Engineer: The target is a DJ-1/PfpI domain-containing protein from Candidatus Micrarchaeota: MRFLIFIPPKDFRDESLSMVKLFFDKWGIRYMVTSYTSSDCMGLHGAVVRPDINTSKVNYEEYDGIVLVDGSGSDEYKLQDYRPLLDLMLLFDQKKRYIISINNTAKIPARANIVNNAKIATDDEESIRLVRLFHGVPSEKPFEMNGNLITIRNSKDVEEAMQVILERIGK

The starting minibinder is: MSRFKLSKEQAKKRLNEGYPPAFLRLYEYALKDGDKKKARIYYRLYRASKEKNLDKFIKAVEELA

Analyst: Every structure and binding effect here is inferred by computation, not observed in an experiment.

Engineer: What does R3A+D33K do to the binder?

Analyst: The modelled interface deteriorates. In the starting design, R3 rests against target W27, close to the like charge of target K26, and D33 forms a salt bridge with target K156. The candidate has no reliable pose. Alanine may give up useful packing, and K33 may repel K156, but the effects cannot be separated. The start remains the incumbent.

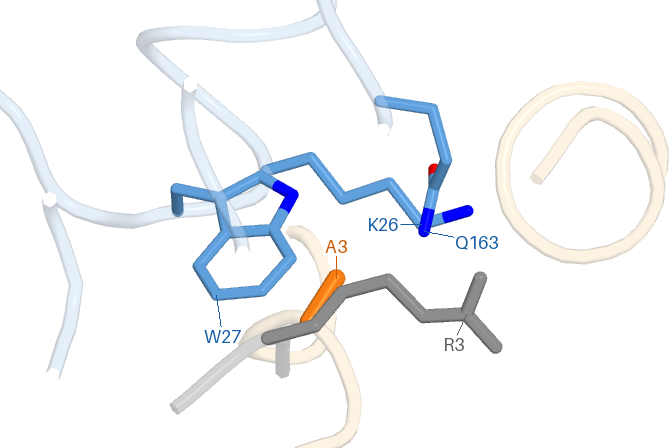
R3A is shown near target K26, W27 and Q163, with the old side chain gray, the new one orange and target residues blue. Here and below, any dashes link polar atoms that lie close in one sampled model; the text counts only contacts that most of the models share.

Engineer: What about L64Y, in the fourth helix?

Analyst: It makes the modelled interface deteriorate. L64 nestles against target M19, F23 and E159, and its backbone hydrogen-bonds to target K26. With tyrosine, the binder cannot be placed confidently. The larger ring may crowd a site that leucine fits.

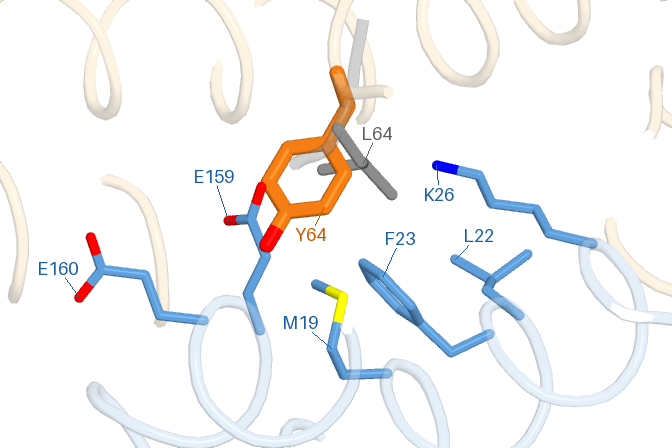
L64Y, overlaid on the incumbent's pose, is shown with target M19, F23, K26 and E159.

Engineer: And L64E at the same position?

Analyst: Again the modelled interface deteriorates, and the pose is uncertain. Glutamate would bring a negative charge against the target's nonpolar M19 and F23 and its acidic E159. Both replacements add polarity, so this site probably prefers a hydrophobic side chain.

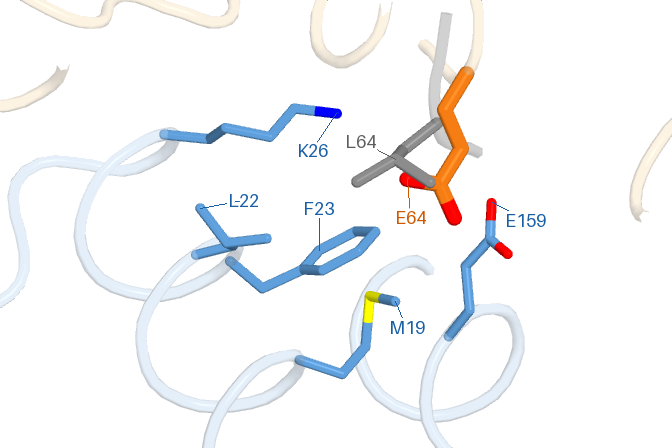
L64E, overlaid on the incumbent's pose, is shown with target M19, F23 and E159.

Engineer: How does L26Y in the second helix fare?

Analyst: The modelled interface holds about level. L26 lies against target E15. Tyrosine also reaches target M19 and K156 and hydrogen-bonds to the backbone of target E15 and S155. However, binder L64 loses its packing with target M19 and F23, and binder Y42 its packing with target E159. Gains and losses may cancel, and the incumbent stays.

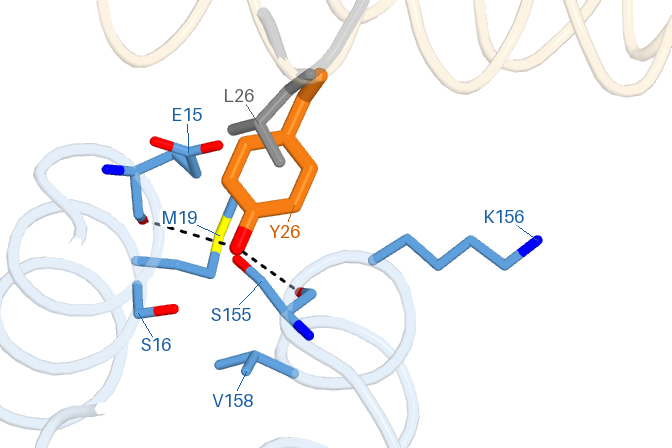
L26Y is shown among target E15, M19, S155 and K156.

Engineer: What happens with F4Q, in the N-terminal loop?

Analyst: The modelled interface improves greatly. F4 leans on target W27, whereas Q4 hydrogen-bonds to the backbone of target D25, lies against target K26 and forms a backbone-to-backbone hydrogen bond with it. Binder M1 also settles against target M1, I29 and G170. Glutamine seems to let the loop sit better along the end of this target helix. This candidate becomes the incumbent.

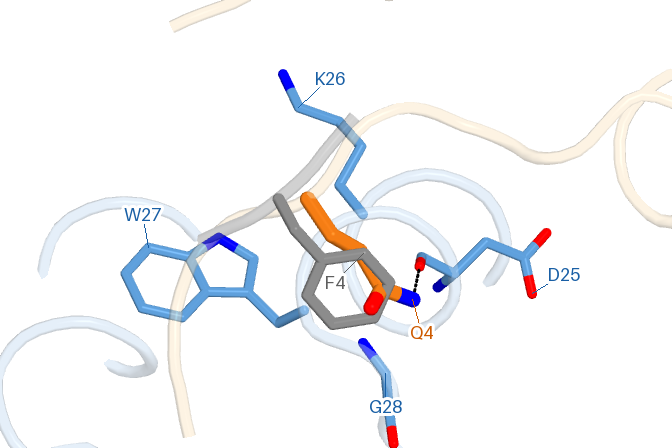
F4Q is shown beside target D25, K26 and W27.

Engineer: What comes of adding L26I?

Analyst: A large deterioration of the modelled interface. Leucine's contact with target E15 gives way to a complex with no dependable pose. Isoleucine branches next to the backbone, unlike leucine or the tolerated tyrosine, so it may fit this helical position poorly.

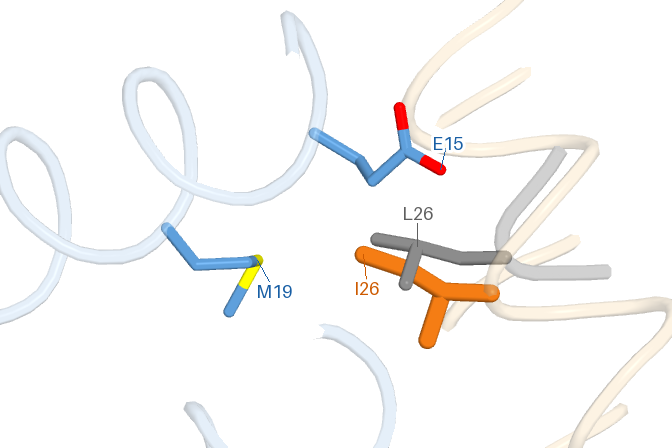
L26I is shown with target E15 and M19.

Engineer: How about Q4D+F23L?

Analyst: The modelled interface deteriorates sharply, with no trustworthy placement. The incumbent's Q4 bonds to the backbone of target D25 and K26, and its F23, in the second helix, covers target S18 and L22. Aspartate's side chain cannot donate a hydrogen bond and might repel D25, while leucine offers less surface. Either could be responsible.

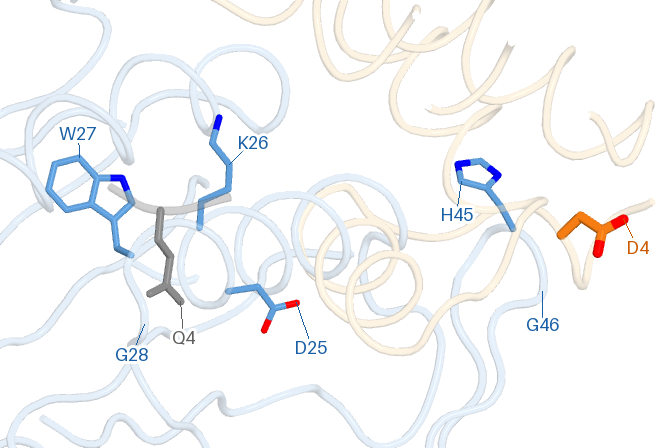
Q4D, overlaid on the incumbent's pose, is shown near target D25, K26 and W27.

Engineer: What does R3Y do?

Analyst: The modelled interface deteriorates substantially. Tyrosine keeps the contact with target W27 and lies against target K26 without arginine's like charge. But binder Q4 loses its bond to target D25 and its packing with K26, and binder K38 loses its salt bridge to target E160. The ring may shift how the binder sits, outweighing any local benefit.

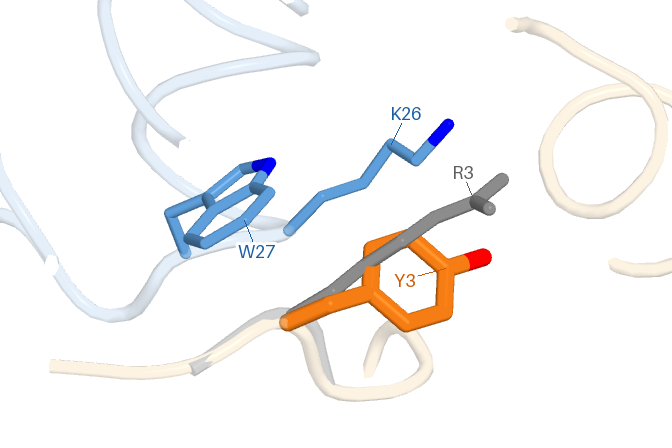
R3Y is shown next to target K26 and W27.

Engineer: And R14K+E17A in the first helix?

Analyst: Here the modelled interface deteriorates severely, and the pose is unresolved. R14 touches target L22, forms a salt bridge with target D25 and hydrogen-bonds to target Y31, while E17 pairs with target K21. Lysine keeps the charge but has less reach and hydrogen-bonding capacity, and alanine cannot form a salt bridge. Their shares of the loss are unknown.

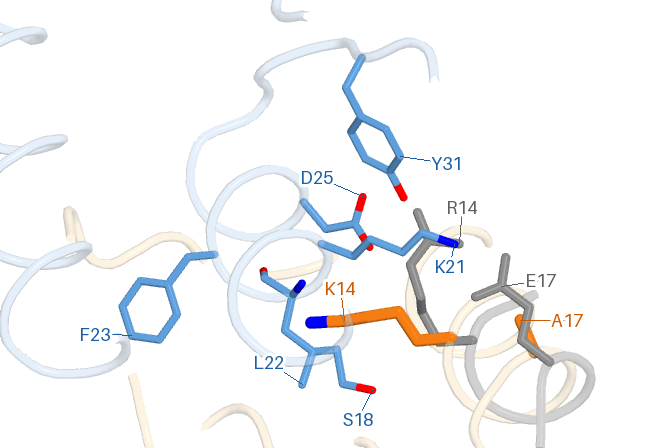
R14K+E17A, overlaid on the incumbent's pose, is shown with target K21, L22, D25 and Y31.

Engineer: What follows from F23Y+F57Y?

Analyst: The modelled interface deteriorates heavily. Binder F23 and F57, the latter in the fourth helix, both press against target L22. Y23 merely grazes target S18, and Y57 hardly meets L22. Binder M1 also loses target M1 and I29, and Q4 its bond to target D25. Hydroxyls may be unwelcome around this nonpolar spot, though neither substitution is isolated.

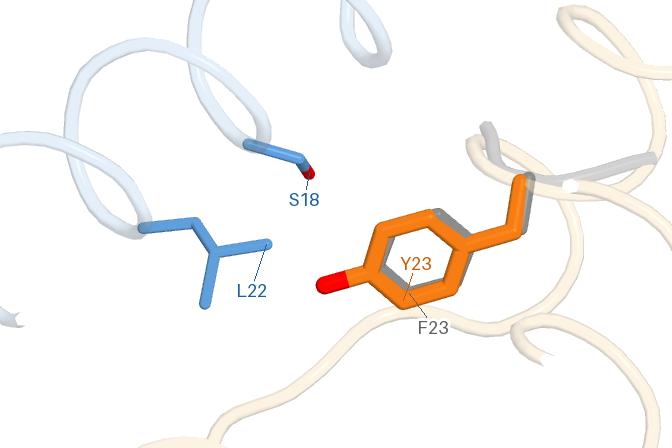
F23Y is shown beside target S18 and L22.

Engineer: How does Q4R+Y42E compare?

Analyst: It brings a large deterioration of the modelled interface and no credible pose. The incumbent's Q4 bonds to the target backbone, and Y42, in the third helix, touches and hydrogen-bonds to target E159. Arginine could repel target K26, and glutamate could repel E159, but the pair does not reveal which matters.

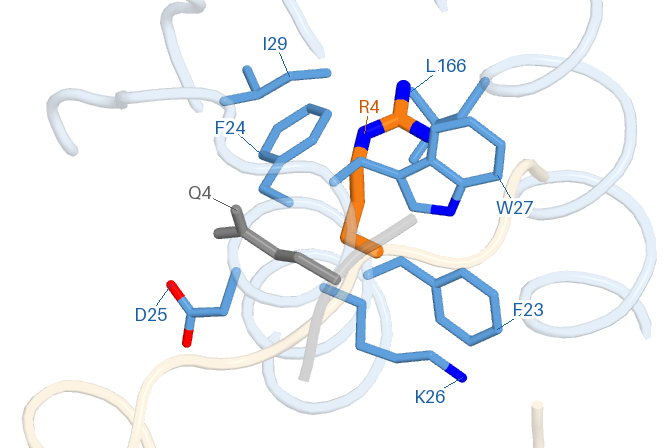
Q4R, overlaid on the incumbent's pose, is shown near target D25, K26 and W27.

Engineer: What about L26I+A65S?

Analyst: The modelled interface deteriorates steeply, leaving the placement uncertain. In the incumbent, L26 meets target E15, and the terminal A65 touches target E159 and Q163, with backbone hydrogen bonds to target K26 and E159. L26I alone has a similar effect, so little can be concluded about serine.

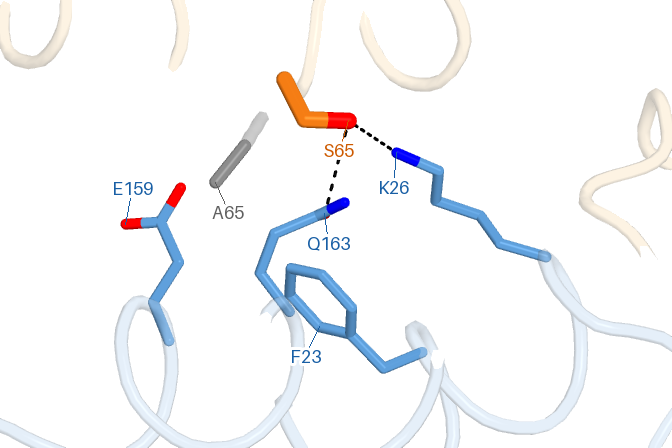
A65S is shown among target F23, K26, E159 and Q163.

Engineer: And L64E, now that the incumbent carries Q4?

Analyst: The modelled interface deteriorates by a wide margin. Leucine's packing with target M19, F23 and E159 again gives way to an unreliable pose. The altered N-terminal loop apparently cannot compensate for a charge here.

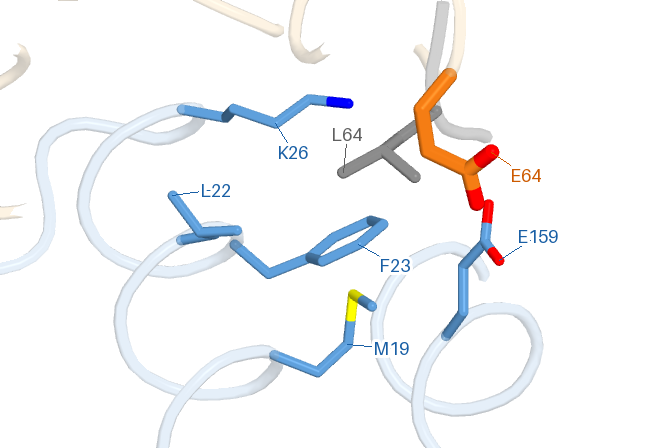
L64E, overlaid on the incumbent's pose, is shown with target M19, L22, F23 and E159.

Engineer: What does Y29F+Y42A give?

Analyst: A modelled interface that deteriorates greatly. Y29, in the second helix, touches and hydrogen-bonds to target E15, whereas F29 lies against target K156. A42 makes no lasting contact in place of tyrosine's with target E159. Binder R25 gains a salt bridge to E15 but nears the like charge of target R13. The lost hydroxyl, the lost ring or both may account for the result.

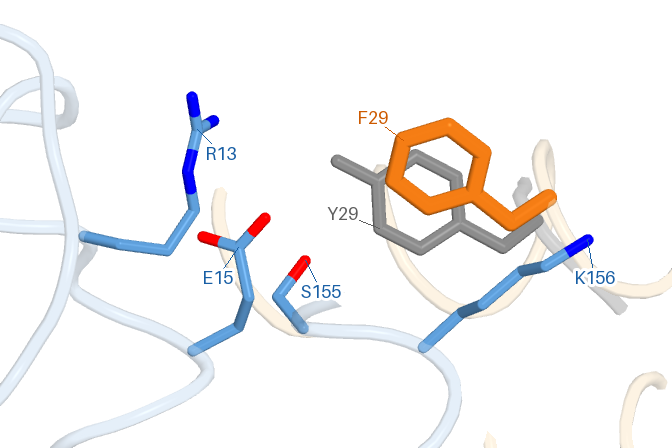
Y29F is shown with target R13, E15 and K156.

Engineer: How does Y19F in the second helix turn out?

Analyst: The modelled interface deteriorates. Y19 rests on target A47, and phenylalanine extends that contact to target D14, H45 and G46. Meanwhile binder E17 loses its salt bridge to target K21, and binder F23 loses target S18 and L22. Closer packing here may pull the binder away from more useful contacts.

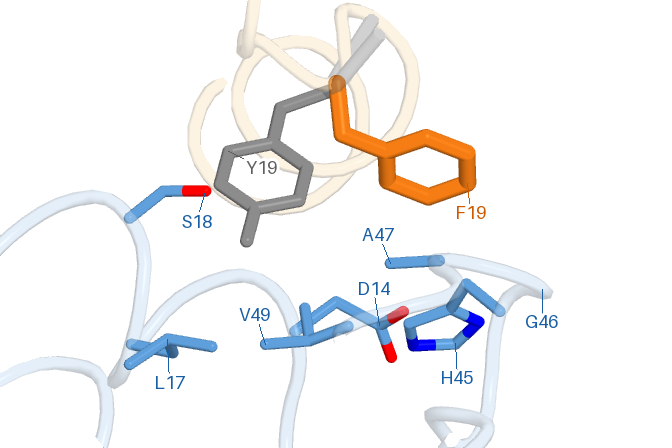
Y19F is shown against target D14, H45, G46 and A47.

Engineer: What is the effect of S2H+E62D?

Analyst: The modelled interface improves, though the contacts do not explain why. In the N-terminal loop, H2 only brushes target K26 and W27, as serine does. In the fourth helix, neither E62 nor D62 engages the target steadily. Binder Q4 even loses its bond to target D25 and its packing with K26. Both substitutions join the incumbent, with neither credited alone.

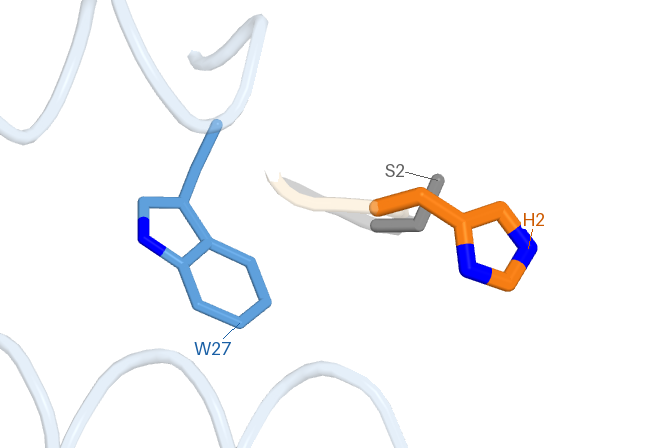
S2H is shown near target W27.

Engineer: What about M1Q+F57Y?

Analyst: The modelled interface deteriorates drastically. Binder M1 lies among target M1, W27, I29, I169 and G170, a largely nonpolar patch that glutamine fails to hold. Y57 again scarcely reaches target L22, and binder Q4 loses its backbone pairing with target K26. Both substitutions add polarity at hydrophobic contacts, a plausible cause, but neither appears alone.

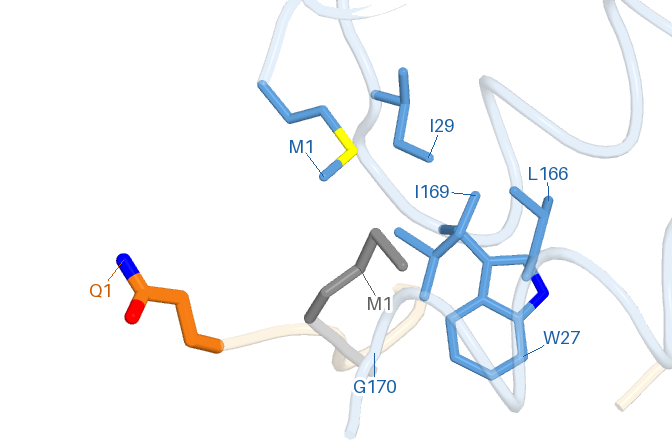
M1Q is shown with target M1, W27, I29, I169 and G170.

Engineer: And R14Y+Y42F?

Analyst: With these, the modelled interface improves. Y14 gives up arginine's salt bridge to target D25 and its bond to target Y31. It instead lies along target K21, L22 and D25, hydrogen-bonding to D25 and to the backbone of K21 and L22. F42 loses the hydrogen bond to target E159 but keeps that packing and adds target M19. Binder Q10 and E17 also gain hydrogen bonds, to target D25 and V48 respectively. Both rings may fit the surface better, though their contributions cannot be separated. This candidate becomes the incumbent.

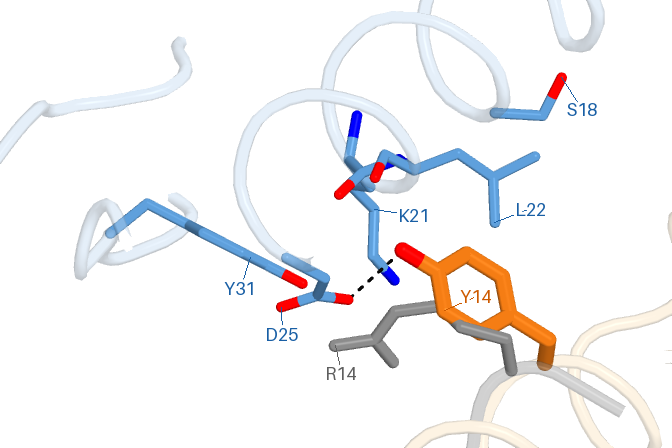
R14Y is shown with target K21, L22, D25 and Y31.

Engineer: Which design is best overall?

Analyst: The one carrying S2H+F4Q+R14Y+Y42F+E62D. Its modelled interface improves greatly on the start and is predicted with confidence. In this model, binder D62 also forms a salt bridge with target K26.

Its sequence is: MHRQKLSKEQAKKYLNEGYPPAFLRLYEYALKDGDKKKARIFYRLYRASKEKNLDKFIKAVDELA

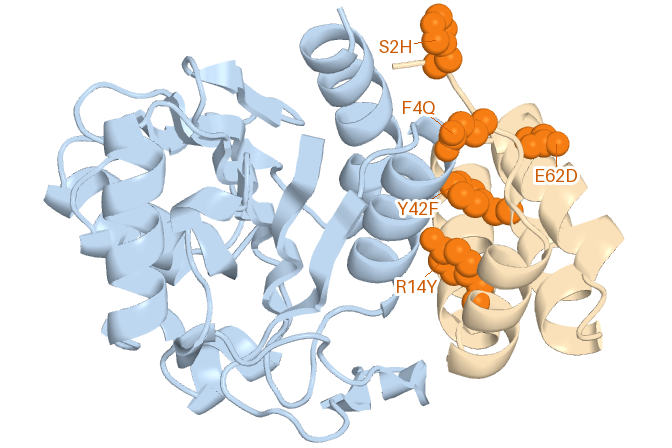
The whole final complex shows the target in pale blue, the binder in pale orange and the side chains that differ from the start as orange spheres.

Engineer: What does this target want from a binder?

Analyst: The predictions favor nonpolar cover for target M19 and L22, supplied by binder F23, L26, F42, F57, V61 and L64. They also favor an N-terminal loop with glutamine at position 4, pairing with the backbone of target K26, and methionine at position 1, by target I29 and I169. Around these, binder Q10 and Y14 hydrogen-bond to target D25, while binder E17, R25, K38 and D62 complement the charges of target K21, E15, E159 and K26 respectively.

Among single substitutions in the binder, the predictions disfavor glutamate or tyrosine at 64, isoleucine at 26, tyrosine at 3 and phenylalanine at 19. Paired substitutions suggest, less firmly, avoiding hydroxyls at 23 and 57, charge at 4 and loss of the ring at 42. Overall, they favor side chains that fit their own site without disturbing contacts elsewhere.